The binder covered a patch of a thioredoxin-like fold domain-containing protein from organismal metagenomes, where tyrosine-bearing loops lie beside helices carrying both charged and small nonpolar side chains. Every structure and effect described here was computed by a predictive model, not measured.

Target sequence: MTSFVSKNKPTTGLNLGDLAPDFCIRNISTEQPVHDLSDMQGHYVLLSFWASYDAHSRMRNACISNVLRLATPKNVELVSISFDEYQSVFQETIRKDRIVTPTCFVETKGTSSDLFKKYRLNRGFTNYLLDGNGVIIAKDLTAADLSAYLN

Starting minibinder: NEDNDKFRKILENTSVEDEESLKKFARSFIELVEFAPDVEKEIVDEFISLLRVSMMDLYGKDGLTTEEVIELAEKIAQ

This is the structural model for those sequences.
Amino acid sequence: MTSFVSKNKPTTGLNLGDLAPDFCIRNISTEQPVHDLSDMQGHYVLLSFWASYDAHSRMRNACISNVLRLATPKNVELVSISFDEYQSVFQETIRKDRIVTPTCFVETKGTSSDLFKKYRLNRGFTNYLLDGNGVIIAKDLTAADLSAYLN
Amino acid sequence: NEDNDKFRKILENTSVEDEESLKKFARSFIELVEFAPDVEKEIVDEFISLLRVSMMDLYGKDGLTTEEVIELAEKIAQ
């Protein structure tokens, strides 16, 4: 038995084929814990990281939200996470961008949050598509990429 | 204190959807800066953050520094 290599178990990381690092999903308004990302297994999960002050990631998050709303895929969940430092800024932004997803919250520690560091977002905001086992199967998708993927 | 409570309530009740509401909000910020110097830095920074996003949304001003946000707010407030 080969004990040093688990060919059937992905390691935690940010590359295609890696198990996405786990984190706590939080309430949209209170930031209180709701459940973990790993509790969403059995679904495809699109992780979208953005901030209101970052026009590119903000626009992509809004477009992705709209694609999923229109396509209504049965097993794809959007997890939308802002790194704005103020709940008020986050709430105004999602209202203006019409973000309609059950899982959306803000990390008000911003760039100092453990989640920001864990996902290496100092290199830029991005997104990840996870399969039902939490494995990264695509990253840095545009709304057009996602739309083609869903068809 | 009383100034912290006043400006925190303004932040809690503000929705900046158009130029009229941006002007009103900018005027509140100028009042804070000119007449309430002892207000918590967190409250000042939150005002600046909301101004920055609103200026991006309404005027297409992206990437403004804190100084640029303040200067534009002064002009908007008149």
């Amino acid at each position: 038995m080969t004990s040093f290599v688990s060919k059937n178990k992905p390691t935690t990381g940010l590359n295609l084929g890696d198990l996405a690092p786990d984190f706590c999903i939080r309430n949209i308004s209170t930031e209180q814990p709701v459940h973990d990302l790993s509790d969403m297994q059995g679904h495809y999960v699109l992780l979208s990281f953005w901030a209101s002050y970052d026009a590119h990631s903000r626009m992509r998050n809004a477009c992705i939200s709209n694609v999923l709303r229109l396509a209504t895929p049965k097993n794809v969940e959007l997890v939308s996470i802002s790194f704005d430092e103020y709940q008020s800024v986050f709430q105004e932004t999602i209202r203006k961008d019409r973000i309609v997803t059950p899982t959306c919250f803000v990390e008000t520690k911003g760039t100092s949050s453990d989640l920001f560091k864990k996902y290496r977002l100092n290199r830029g905001f991005t997104n990840y598509l996870l399969d039902g086992n939490g494995v990264i199967i695509a990253k840095d998708l545009t709304a057009a990429d996602l739309s083609a993927y869903l068809n | 204190n009383e100034d912290n409570d006043k400006f925190r309530k303004i932040l809690e009740n503000t929705s900046v959807e158009d130029e009229e509401s941006l002007k009103k909000f900018a005027r509140s910020f100028i009042e804070l800066v000119e007449f309430a110097p002892d207000v918590e830095k967190e409250i000042v920074d939150e005002f600046i953050s909301l101004l920055r996003v609103s200026m991006m949304d309404l005027y297409g001003k992206d990437g403004l520094t804190t100084e640029e946000v303040i200067e534009l707010a002064e002009k908007i407030a008149q």

The binder's third helix ran from target Y86, past V89, to R58 and K96, while a binder loop at positions 15 to 17 met target E92, R95 and K96. Each step mutated the reference, meaning the best binder design up to that point.

## Step 1: positions 49 and 62

S to A at position 49, together with D to E at position 62, was expected to help. In the helix, alanine rested against target Y86 as serine had. Loop residue 62 went from grazing target Y53 and A55 to grazing only A55, and binder S15 lost its hydrogen bond to target E92. A methyl group may suit the tyrosine ring better than a hydroxyl, but neither mutation was tested alone. Both were carried forward.

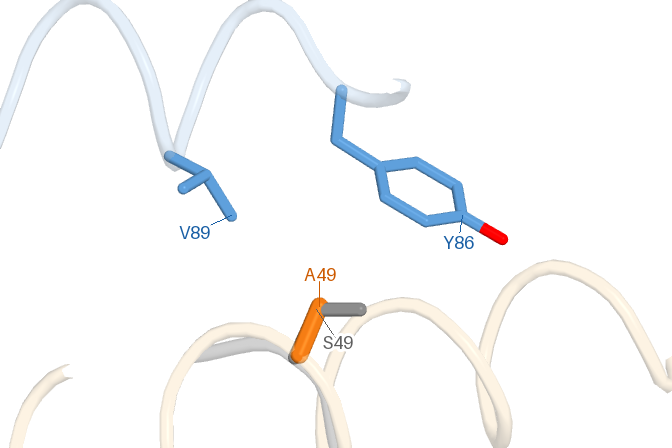
S to A at position 49, with the old side chain gray, the new one orange, and target Y86 and V89 blue. Dashes in these pictures mark polar contacts in a single prediction; the description keeps to bonds found in a majority of the models.

## Step 2: position 56

With M to Q at position 56, the design was predicted to bind worse. In the reference, this helix methionine lay against target Y53. Glutamine instead hydrogen-bonded to the backbone of target S52, and binder V53 lost its packing there. The polar contact apparently did not repay the lost packing.

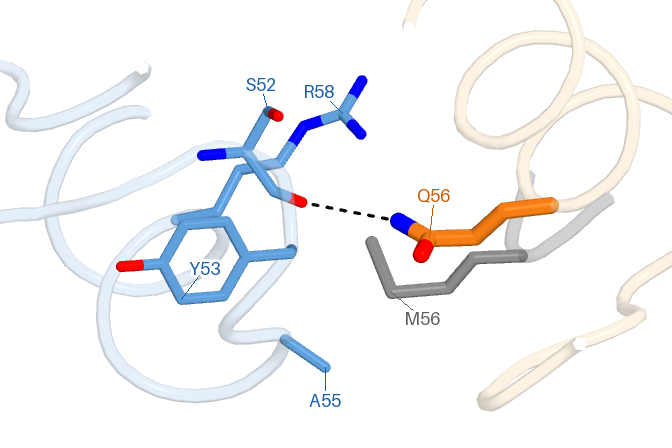
M to Q at position 56, with target S52, Y53, A55 and R58.

## Step 3: position 49

A to F at position 49 was expected to hurt badly. Alanine had sat against target Y86, whereas the phenylalanine variant could not be placed reliably on the target. A site that accepted serine and alanine probably lacked room for a ring.

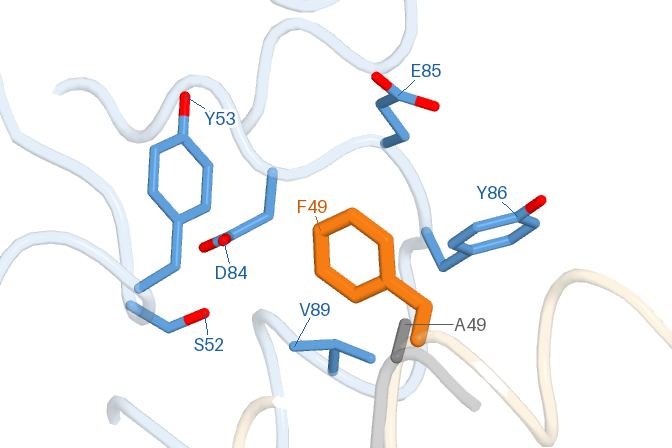
A to F at position 49, with target residues including Y53, Y86 and V89.

## Step 4: position 46

E to T at position 46 worsened predicted binding. Threonine kept this helix position's contact with target Y86 but lost the hydrogen bond to target S88, perhaps for lack of reach. New contacts from binder S15 to target E92 and binder D45 to target Y86 did not compensate.

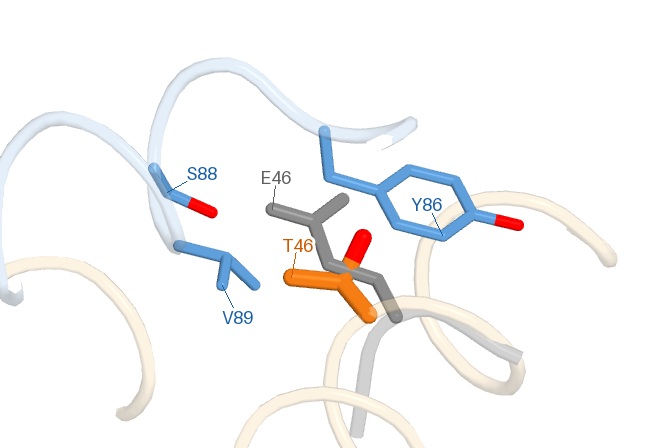
E to T at position 46, beside target Y86, S88 and V89.

## Step 5: position 45

D to W at position 45 was expected to hurt. Both side chains only brushed target Y86 from the helix. Binder E42 gained a hydrogen bond to that tyrosine and binder M56 gained packing against target R58, so the contacts did not explain the decline.

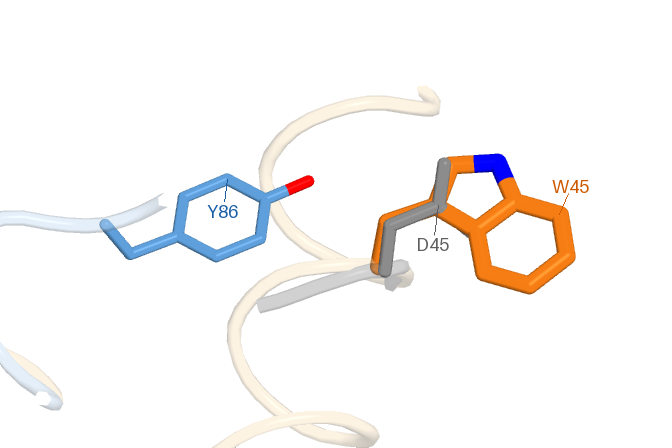
D to W at position 45, near target Y86.

## Step 6: position 57

The design carrying D to W at position 57 was predicted to bind far worse. From the helix, aspartate had formed salt bridges with target R58 and K96. Tryptophan leaned on the same residues but could not balance their positive charges, suggesting that charge pairing mattered more here than bulk.

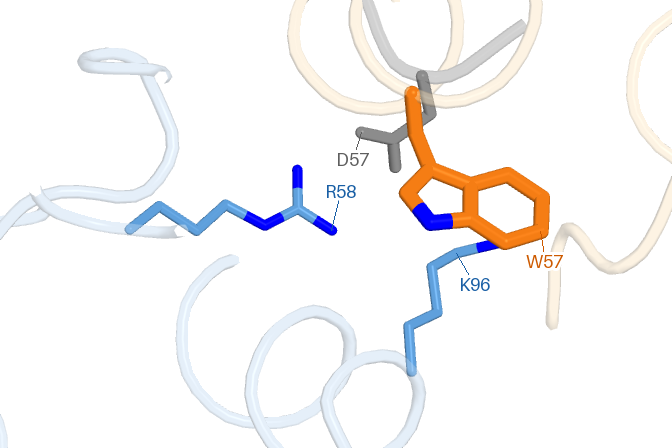
D to W at position 57, with target R58 and K96.

## Step 7: position 46

E to W at position 46 gave worse predicted binding. Like glutamate, tryptophan contacted target Y86 and hydrogen-bonded to target S88, so those contacts alone were not enough. Binder S15 and E42 gained hydrogen bonds, while binder E17 came close to the similarly charged target E92. Glutamate's combination of length and charge may have mattered at position 46.

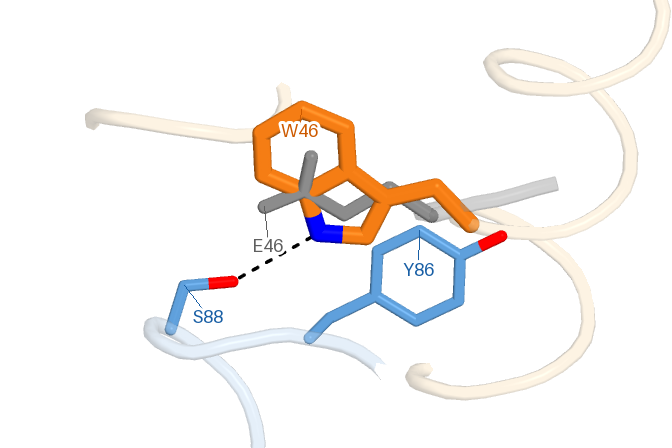
E to W at position 46, beside target Y86 and S88.

## Step 8: positions 55 and 56

Together, M to F at position 55 and M to L at position 56 were expected to hurt. Helix position 55 made no lasting target contact in either form. Leucine gave up methionine's packing against target Y53 and only skimmed target S52 and R58. Its shorter, branched side chain was a plausible cause, though the mutations were not separated.

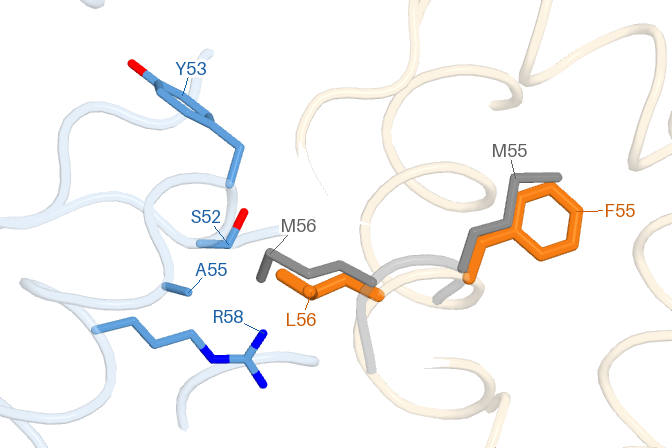
M to L at position 56 and M to F at position 55, with target S52, Y53, A55 and R58.

## Step 9: positions 42 and 56

A variant with E to D at position 42 and M to W at position 56 was predicted to bind worse. Helix residue 42 traded packing against target Y86 for a hydrogen bond, and residue 56 shifted from target Y53 to A55. The binder gained contacts with target S88 and K96, but its V53 came away from target S52. This pair alone could not show which mutation was responsible.

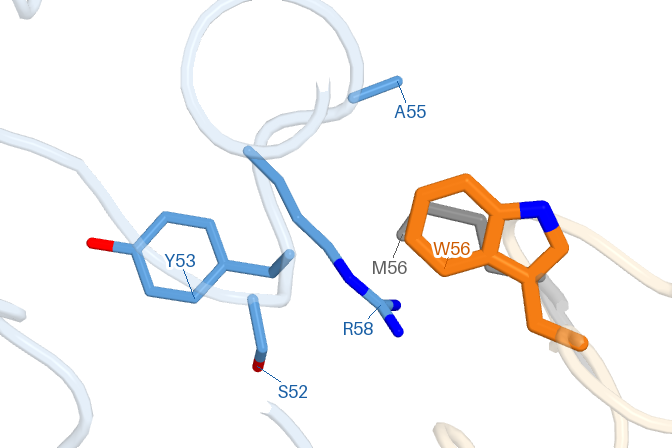
M to W at position 56, with target S52, Y53, A55 and R58.

## Step 10: position 56

On its own, M to W at position 56 was also expected to hurt. Tryptophan kept the contact with target Y53 and added A55, yet binder V53 again lost target S52. Flexible methionine may have fitted this surface without disturbing its neighbor.

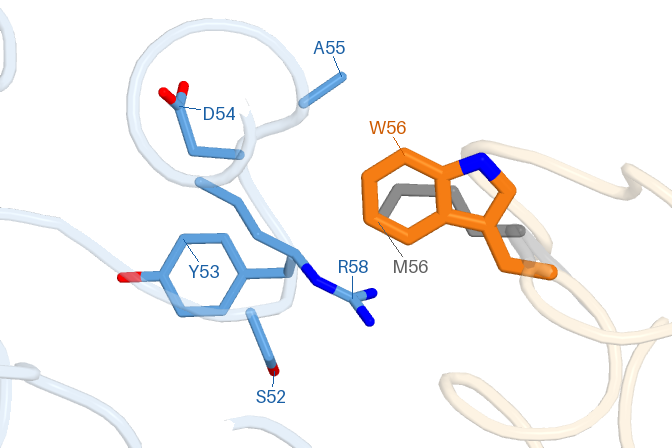
M to W at position 56, with target S52, Y53, D54, A55 and R58.

## Step 11: position 17

E to D at position 17 improved predicted binding and entered the reference. The shorter loop side chain preserved the salt bridge with target R95. However, it sat near the negative charge of target E92, and binder S15 lost its hydrogen bond to target R95, so the contacts left the gain unexplained.

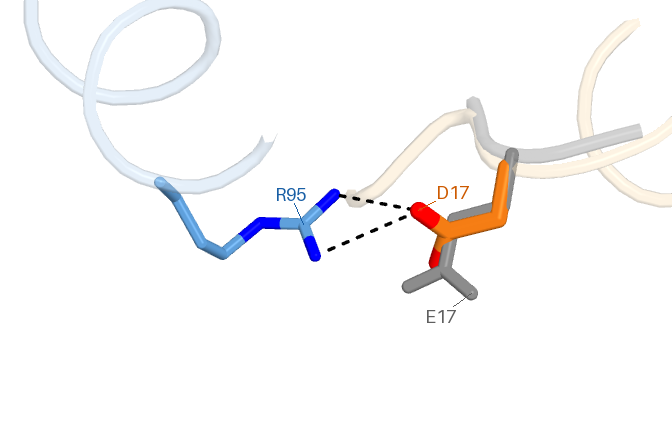
E to D at position 17, beside target R95.

## Step 12: position 45

D to H at position 45 was expected to make little difference, and aspartate stayed. Either residue made only glancing contact with target Y86, consistent with a place at the interface's edge. Binder E42 gained a hydrogen bond to that tyrosine without evident benefit.

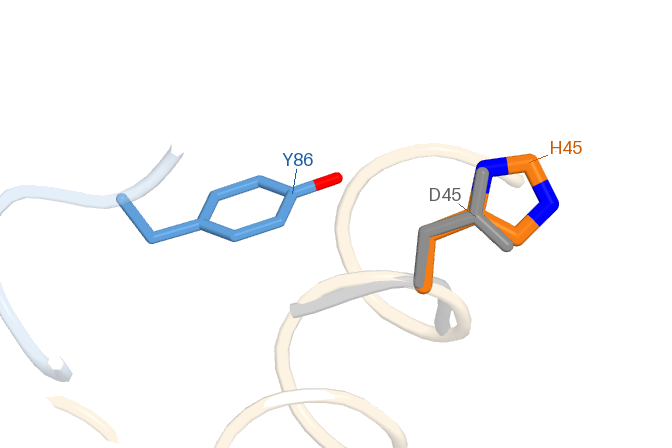
D to H at position 45, near target Y86.

## Step 13: positions 46 and 62

With E to R at position 46 and E to K at position 62, the design was predicted to bind far worse. Binder E46 had engaged target Y86 and S88, and binder E62 had grazed target A55, but the variant had no dependable modelled placement. Reversing both charges may have been a poor match for a patch already bearing arginine and lysine.

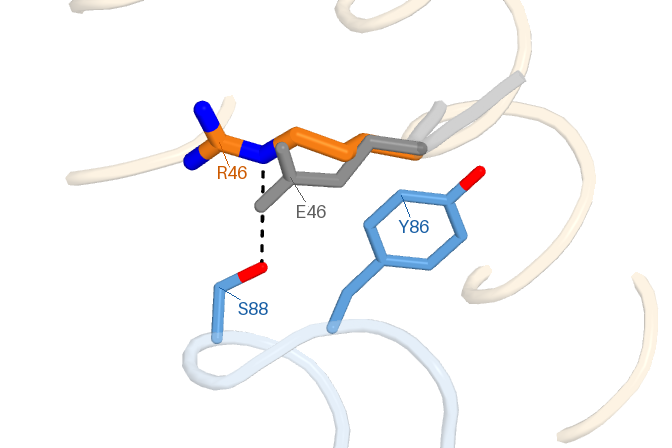
E to R at position 46, with target Y86 and S88.

## Step 14: position 16

V to I at position 16 left predicted binding about the same and was not kept. Both loop residues made backbone hydrogen bonds with target E92 and K96, which probably explains why a slightly larger side chain mattered little.

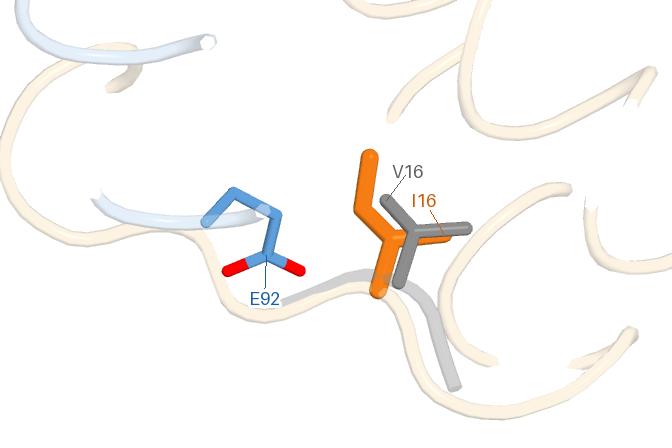
V to I at position 16, near target E92.

## Step 15: positions 46 and 53

E to R at position 46, paired with V to L at position 53, was expected to hurt greatly. Arginine retained the contacts with target Y86 and S88. Helix residue 53 switched from target S52 to E92, T93 and K96, and binder A49 lost target Y86, although other binder residues gained packing on target Y86 and A55. The helix may have been reseated unfavorably, by either mutation or both.

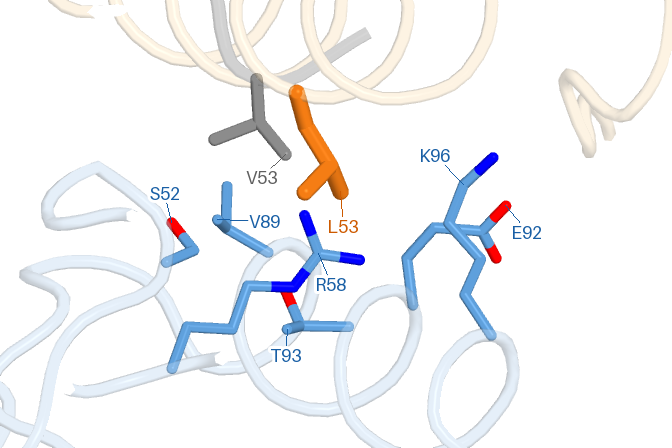
V to L at position 53, with target residues including S52, E92, T93 and K96.

## Step 16: positions 45 and 57

After D to E at position 45 and D to P at position 57, the design was predicted to bind far worse. Binder D45 had only brushed target Y86, while binder D57 had paired with target R58 and K96. The variant could not be positioned with any certainty. Proline removes that charge and tends to break helices, making it the likelier cause, though it was not tested alone.

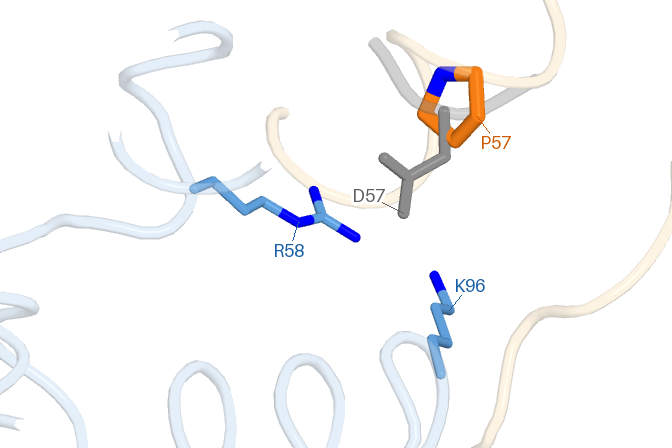
D to P at position 57, laid onto the earlier design's pose, with target R58 and K96.

## Step 17: position 50

L to H at position 50 was expected to help greatly, and the variant became the reference. From the helix, leucine had rested against target V89 and E92. Histidine lay against target S88 and V89 and hydrogen-bonded to S88 and E92. Binder S15 also regained its hydrogen bond to target R95, and binder M56 added packing against target A55. The polar ring probably suited this mixed surface by covering the valine while bonding with its polar neighbors.

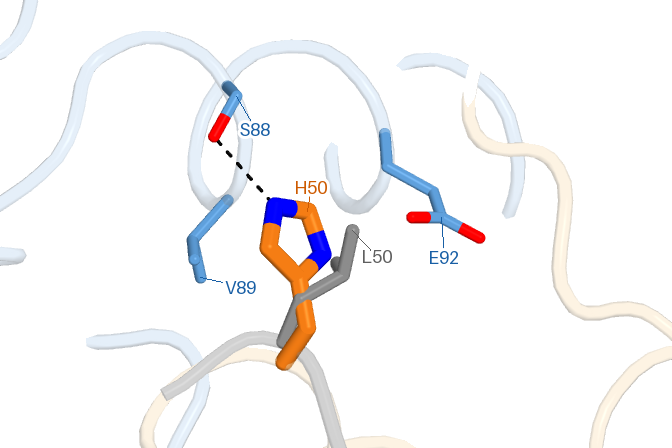
L to H at position 50, with target S88, V89 and E92.

## The final design

The best design combined S to A at position 49, D to E at position 62, E to D at position 17 and L to H at position 50. It was predicted to bind far better than the start, with a confidently modelled interface.

Final minibinder: NEDNDKFRKILENTSVDDEESLKKFARSFIELVEFAPDVEKEIVDEFIAHLRVSMMDLYGKEGLTTEEVIELAEKIAQ

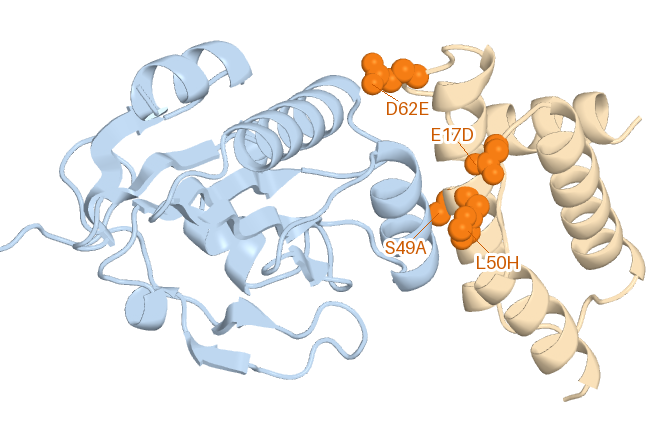
The whole final complex, with the target pale blue, the binder pale orange, and the side chains that differ from the start as orange spheres.

## What the target wanted

The predictions favored an interface carried by the binder's third helix: E42, E46 and a small A49 against target Y86, a hydrogen-bonding H50 across target S88, V89 and E92, and nonpolar V53 and M56 against target S52, Y53 and A55. They also favored acidic partners for the target's basic residues, with binder D57 meeting R58 and K96 and binder D17 meeting R95. Binder position 16 accepted valine or isoleucine, and mutations at position 45 brought no gain.

On the binder, the predictions argued against bulk at position 49, tryptophan at position 45, and replacing E46, M56 or D57. Both variants with a positive charge at position 46 fared far worse, though each carried a second mutation.